Substitutions in a nanobody against (4S)-4-hydroxy-5-phosphonooxypentane-2,3-dione isomerase

The target is (4S)-4-hydroxy-5-phosphonooxypentane-2,3-dione isomerase: MRTGTMRTLHAEFTAKPGCAEEIAERLAEYGRSVRAEPGNVIFAPNRREDDPDRFFVFEAYADEEAFQTHLAAPYGGPFNEALGPLIREPASVLTLLTPVE

The starting nanobody, numbered sequentially rather than by an antibody scheme: EVQLVESGGGLVQAGGSLRLSCAASGFTVNVNVYYWYRQAPGKEREWVAAITRSGRTLYADSVKGRFTISRDNSKNTVYLQMNSLKPEDTAVYYCNVLVFDSNGYQYWYWGQGTQVTVSS

Here is the predicted structure of the unmutated complex.
């Protein structure tokens, strides 16, 4: 029985001109690895309707330990290295959340 | 700004041991994850090990049981103890860190690498 608080967060980044489709492809492939993690509850990448270059990824993990395991996973580094040249920000922006329920 | 300095590389005979160190300096936020990667000549860079903020460790199958990653948060330093070294462990070893700044940005910093050569 799970007794800890679920770890929720979102990640945001904005594609450089012409890069959104490559980001979407890489994010889909990365998402398959993330969703295969026993501790991942949701990995939901989205693009803003009013600015499809802007990505918003909602993530949830069973607990903080599951999130830490996700951060340490071997596929995160390669994904983030590939993402860096494609986005306008210096890095993706993570915002940790507290579930309302 | 974060700067990473690796040390401890060198030439060692097969079966021997080396301990790599990587000191992180110049940052105002805690390092979240330390990683070790390696790259052999003509090969792609390969993930070796990671240690989280809480001390959880993960290893590539090729090094499990032989390599141990550890961290000393008071010195902002990560270590890789490499035992039972094999010629196939020959590579440039890179320290890599994940930090979050006060604005929520994820930053990835790389060291310059240290050469490990294992002679048969």
């Amino acid at each position: 029985m799970r007794t800890g608080t679920m770890r929720t967060l979102h990640a945001e980044f904005t594609a450089k001109p012409g890069c959104a489709e490559e980001i979407a492809e890489r994010l889909a492939e990365y998402g398959r690895s993330v969703r295969a993690e026993p501790g991942n509850v949701i990995f939901a990448p989205n693009r803003r309707e009013d600015d499809p270059d802007r990505f918003f990824v909602f993530e949830a993990y069973a607990d903080e330990e599951a999130f830490q395991t996700h951060l340490a996973a071997p596929y995160g580094g390669p994904f983030n290295e590939a993402l860096g040249p494609l986005i306008r920000e210096p890095a993706s922006v993570l915002t940790l959340l507290t579930p309302v329920e | 700004e974060v700067q990473l300095v690796e040390s401890g590389g060198g030439l060692v005979q097969a079966g021997g041991s080396l301990r790599l160190s990587c000191a992180a300096s110049g940052f105002t936020v805690n390092v979240n994850v330390y990683y070790w990667y390696r790259q052999a000549p003509g090969k792609e860079r390969e993930w070796v090990a990671a240690i989280t903020r809480s001390g959880r460790t993960l290893y590539a199958d090729s090094v499990k049981g032989r390599f141990t990653i550890s961290r000393d948060n008071s010195k902002n330093t990560v270590y890789l103890q490499m035992n039972s070294l094999k010629p196939e462990d020959t590579a440039v070893y890179y320290c890599n860190v994940l930090v979050f700044d006060s604005n929520g940005y994820q930053y990835w910093y790389w060291g310059q690498g240290t050469q490990v050569t294992v002679s048969s």

All structures and binding effects described here are predicted, not measured.

The first variant makes Q106M and W108Y in CDR3. Gln106 hydrogen-bonds to target Ser92 and touches Leu94, while Trp108 lies against target Gly77 and Asn80. Computed binding goes up sharply, and both substitutions are kept. Met106 gives up the side-chain hydrogen bond but retains the backbone bond to Ser92 and the Leu94 contact, and Tyr108 keeps the tryptophan's partners. Methionine may suit the nonpolar leucine better, although either substitution could be responsible.

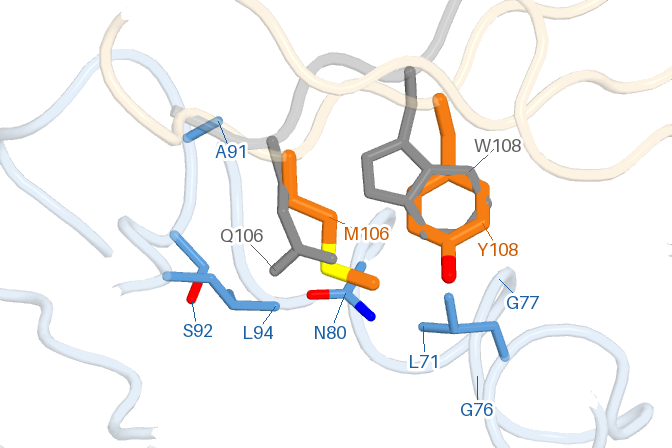
Q106M and W108Y, with old side chains in gray, new ones in orange and target residues, including Gly77, Asn80, Ser92 and Leu94, in blue. The close-ups each come from a single predicted structure, whose polar contacts are dashed; only those that persist from model to model count as bonds in the text.

The next variant combines N32T, S54D and Y108G. Asn32 in CDR1 grazes target Gln68 and Leu71, Ser54 in CDR2 hydrogen-bonds to target Glu65, and Tyr108 covers the target helix at Gly77 and Asn80. The modelled interaction gets much weaker. Neither Asp54 nor Gly108 holds a contact. Removing the ring probably costs packing, and Glu65 may repel the aspartate.

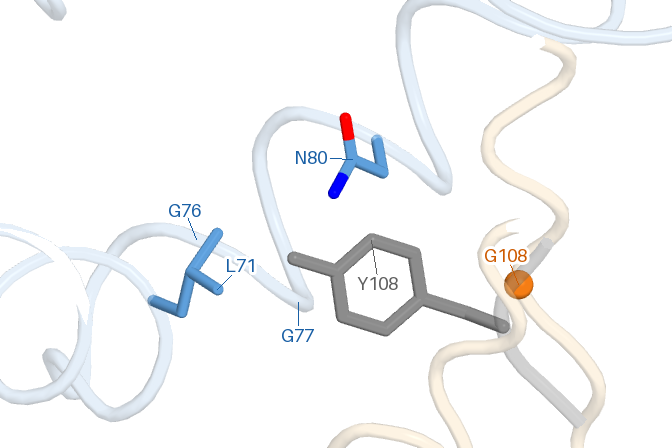
Y108G beside target Gly77 and Asn80.

Y35W and T52F alter CDR1 and CDR2. Tyr35 hydrogen-bonds to the backbone of target Leu71 and touches Ala72, while Thr52 rests on target Gln68. This variant is expected to be a far weaker binder. It cannot be placed reliably on the target, so crowding by the larger rings is only a possible explanation.

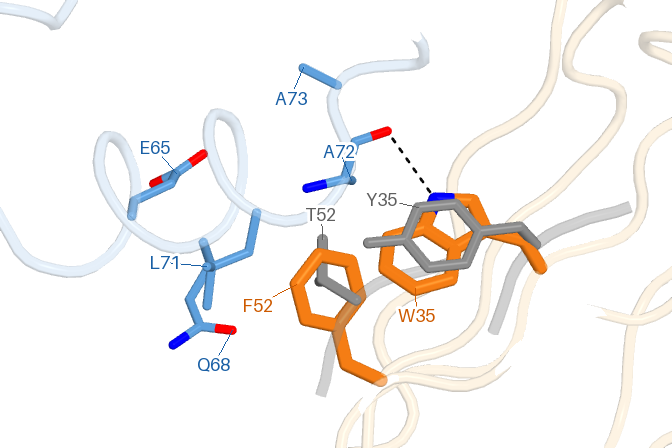
Y35W and T52F near target Gln68, Leu71 and Ala72.

R56Q in CDR2 comes with L98F and F100Y in CDR3. Arg56 touches and hydrogen-bonds to target Thr69, Leu98 meets target Leu71, and Phe100 spans target Leu71 and Leu94. Computed binding goes down steeply. Gln56 keeps only the hydrogen bond, Phe98 still meets Leu71, and Tyr100 retains just Leu94. The bulkier CDR3 side chains may fit poorly, but these modest contact changes do not explain so large a drop.

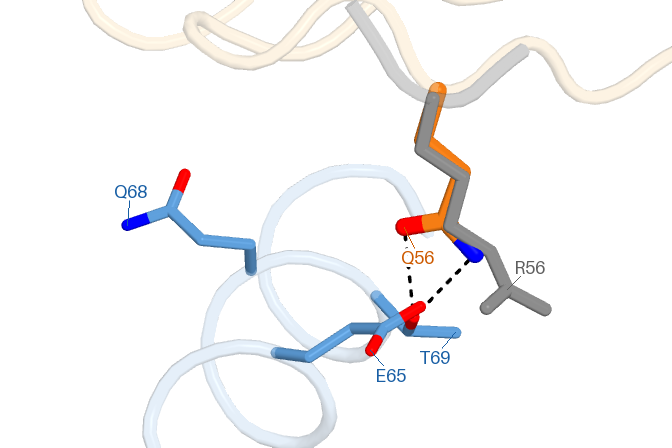
R56Q with target Glu65, Gln68 and Thr69.

Y35Q, M106S and Y108H replace the tyrosine bonded to target Leu71, the methionine on target Leu94 and the ring over target Gly77 and Asn80. The modelled interaction gets weaker. Gln35 loses the bond to Leu71, while Ser106 and His108 add hydrogen bonds to target Ser92 and Asn80, respectively. The new polar contacts apparently do not repay the lost bond and nonpolar surface.

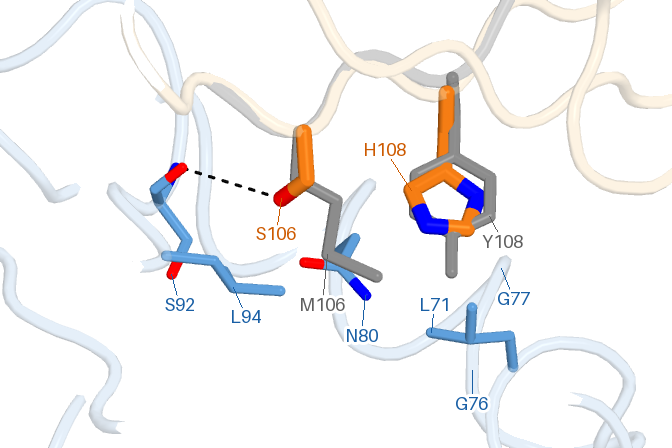
M106S and Y108H near target Asn80, Ser92 and Leu94.

L98F, Y107F and Y108D all fall in CDR3, where the original residues contact the target at Leu71, at Pro90 and Ala91, and at Gly77 and Asn80, respectively. A much weaker binder is expected. No dependable arrangement of the complex emerges. Aspartate may be a poor replacement for a ring near target Glu81, but its effect is not isolated.

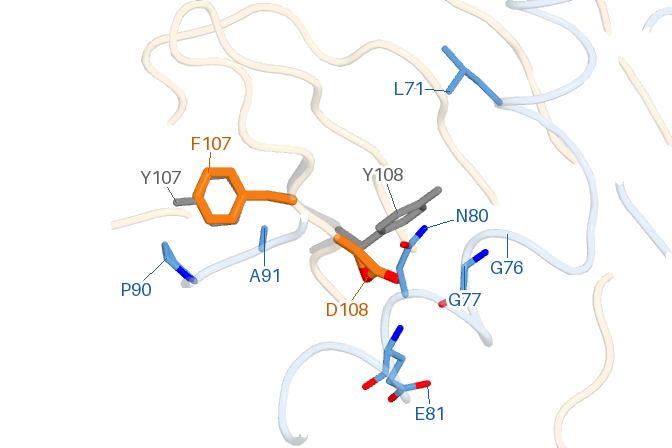
Y108D and Y107F with target Asn80, Glu81, Pro90 and Ala91.

Another variant makes R53S, R56V and F100I. Arg53 in CDR2 forms a salt bridge with target Glu64, Arg56 bonds to target Thr69, and Phe100 touches target Leu71 and Leu94. Computed binding goes up, and this becomes the best design so far. Ser53 hydrogen-bonds to target Gln68, Val56 leans on target Glu65, and Ile100 keeps Leu94. Shorter, less flexible side chains may settle against this helix more easily, offsetting the lost salt bridge.

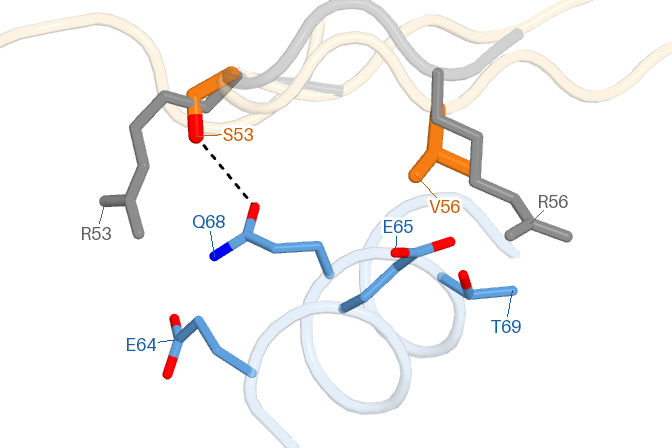
R56V and R53S along target Glu64, Glu65, Gln68 and Thr69.

V33Y and M106L are made on that design. Val33 in CDR1 sits against target Leu71 and Ala72, and Met106 against target Leu94. The modelled interaction gets far weaker. Leu106 preserves the methionine's contacts, whereas Tyr33 trades Ala72 for target Gln68, and binder Thr52 and Val56 lose contacts with the same helix. The large ring may displace CDR2.

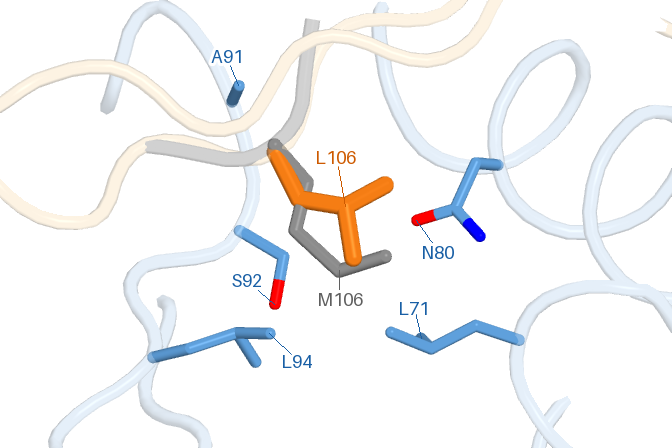
M106L beside target Ser92 and Leu94.

L58R, L98I and Y108P change the CDR2 leucine on target Thr69, the CDR3 leucine on target Leu71 and the tyrosine on target Gly77 and Asn80. Computed binding goes down greatly. The binder's placement is too uncertain to assign contacts. Proline removes the aromatic ring and restricts the backbone, which could distort CDR3.

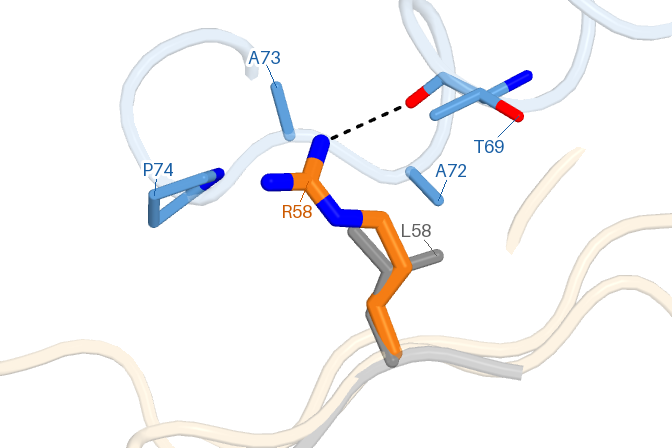
L58R near target Thr69, Ala72 and Pro74.

T52N and L98W replace residues that touch target Gln68 and Leu71, respectively. The result is expected to be a much weaker binder. It yields no trustworthy complex; one possibility is that tryptophan is too large for the space beside Leu71.

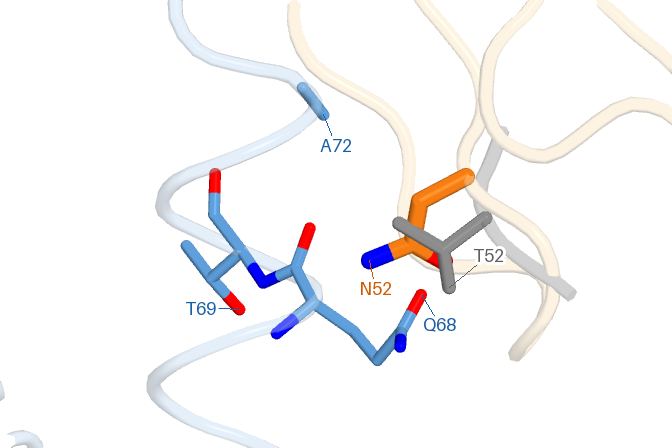
T52N with target Gln68, Thr69 and Ala72.

G104Y, Y107V and Y108R return to CDR3. Gly104 pairs its backbone with target Leu94, Tyr107 lies on target Pro90 and Ala91, and Tyr108 on target Gly77 and Asn80. The modelled interaction weakens sharply. Tyr104 keeps the backbone bond, but Val107 has no lasting contact and Arg108 loses Asn80. A flexible, charged chain probably covers this helix less well than a ring.

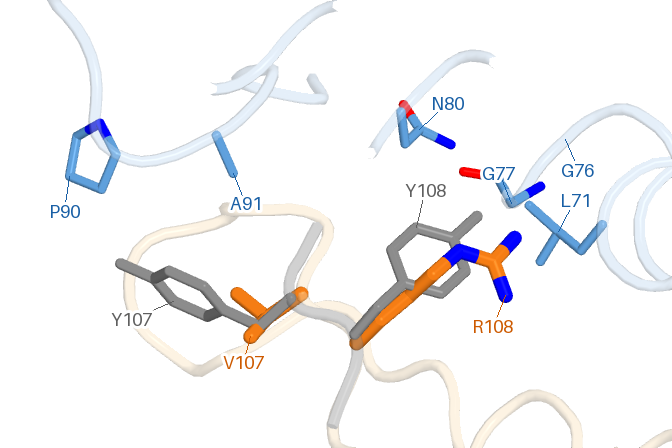
Y108R and Y107V near target Gly77, Asn80, Pro90 and Ala91.

L98F and Y107F are next joined by Y105N. Leu98 touches target Leu71, both CDR3 tyrosines rest on target Pro90 and Ala91, and Tyr105 also reaches target Val93. Computed binding goes down by a wide margin. Phe98 keeps its contact, Asn105 only brushes the target, and Phe107 disengages. Losing the broad nonpolar contact of Tyr105 plausibly contributes.

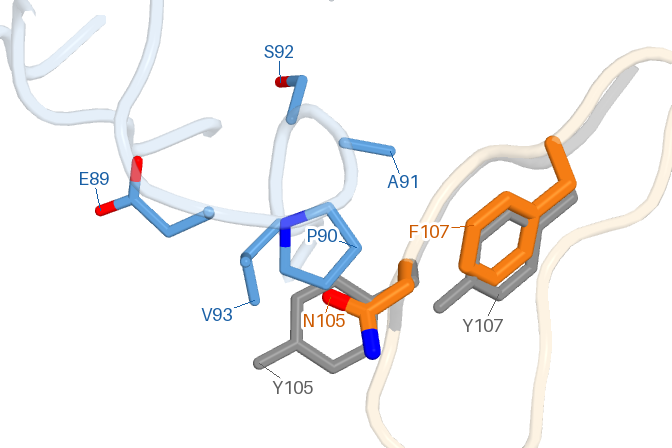
Y105N and Y107F beside target Pro90, Ala91 and Val93.

Y35I, A50G and S53E face one target helix. Tyr35 bonds to target Leu71, Ala50 in CDR2 touches target Ala72, and Ser53 bonds to target Gln68. This variant is expected to be a weaker binder. Both hydrogen bonds and the alanine's contact disappear, which seems to outweigh a new bond from framework Trp47 to the Ala72 backbone.

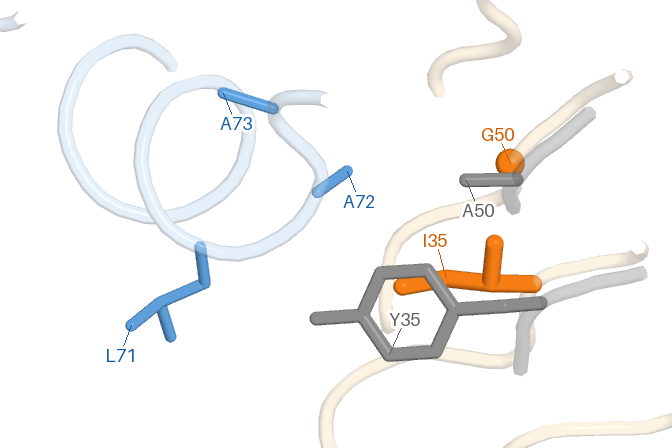
Y35I and A50G with target Leu71, Ala72 and Ala73.

N32L, Y35R and L58Q act on the same helix, where Asn32 skims target Gln68, Tyr35 engages target Leu71 and Ala72, and Leu58 meets target Thr69. The modelled interaction gets much weaker. Leu32 reaches Leu71, Arg35 keeps the backbone bond, and Gln58 bonds to the Thr69 backbone. However, binder positions 33 and 35 lose Ala72. Burying a charge at position 35 may be costly, though the contacts alone give no clear cause.

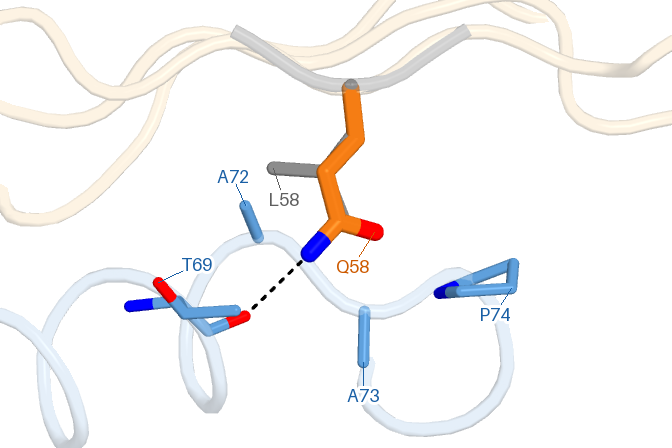
L58Q near target Thr69 and Ala72.

S53R, L98I and I100G replace the serine bonded to target Gln68 and the side chains on target Leu71 and Leu94. Computed binding goes down heavily. Arg53 does not recover its salt bridge with target Glu64, Ile98 still touches Leu71, and Gly100 loses contact. The missing hydrogen bond and a looser CDR3 may both matter.

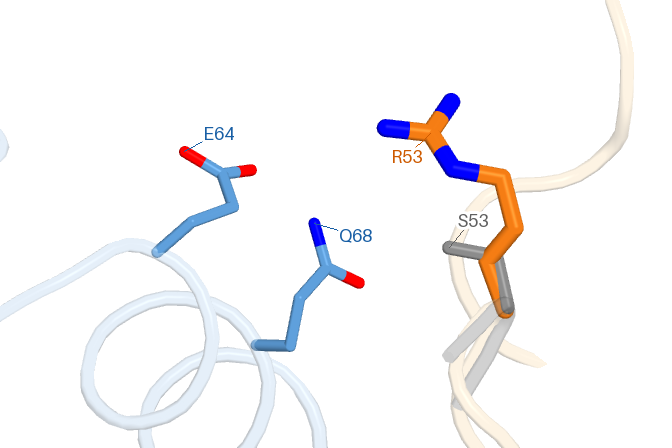
S53R beside target Glu64 and Gln68.

S54K and T57I in CDR2 accompany Y107L. Ser54 lightly touches target Gln68, Thr57 has no regular partner, and Tyr107 lies on target Pro90 and Ala91. The modelled interaction gets stronger, and all three are kept. Lys54 forms a salt bridge with target Glu64 and lies along Gln68, which gains a hydrogen bond from binder Thr52. Ile57 makes no stable contact, Leu107 only grazes Ala91, and binder Leu98 leaves target Leu71. A better match between CDR2 and the acidic helix probably outweighs the lost packing.

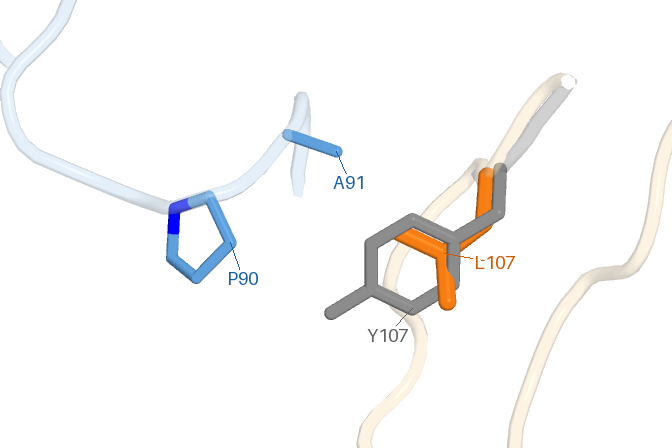
Y107L with target Pro90 and Ala91.

The best design overall carries R53S, S54K, R56V, T57I, F100I, Q106M, Y107L and W108Y, and is expected to be a far stronger binder than the starting nanobody: EVQLVESGGGLVQAGGSLRLSCAASGFTVNVNVYYWYRQAPGKEREWVAAITSKGVILYADSVKGRFTISRDNSKNTVYLQMNSLKPEDTAVYYCNVLVIDSNGYMLYYWGQGTQVTVSS

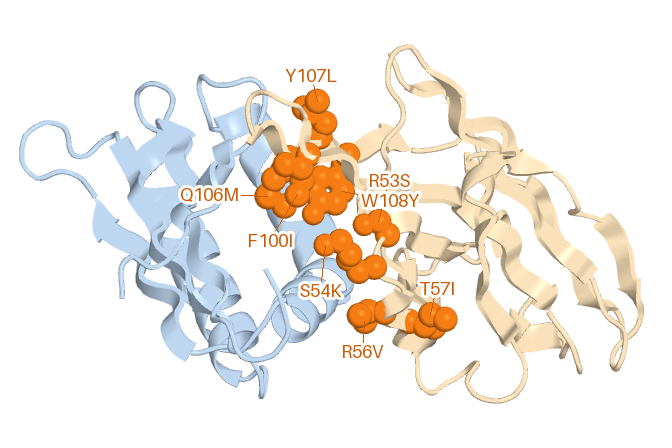
The final complex, with the target in pale blue, the binder in pale orange and the substituted side chains as orange spheres.

The predictions favor a binder that engages three target patches, although no substitution is tested alone. Along the helix from Glu64 to Ala72, they favor binder Tyr35 for a hydrogen bond and packing, compact residues at 33, 50, 52, 53 and 56, leucine at 58, and a positive charge at 54. From target Pro74 to Glu81, they favor binder Tyr108, alongside the unvaried framework residues Trp47 and Arg45. From target Pro90 to Leu94, they favor backbone pairing through binder positions 104 and 106, with an aromatic ring at 105 and methionine at 106.

Binder positions 100 and 107 accept aliphatic side chains. Leucine appears safest at 98, since every variant replacing it has much lower computed binding, even though its own target contact does not persist. The predictions disfavor combinations that replace Tyr35 or Tyr108, put large rings at 33 or 52, place acidic residues at 53 or 54, or cut contacting side chains back to glycine.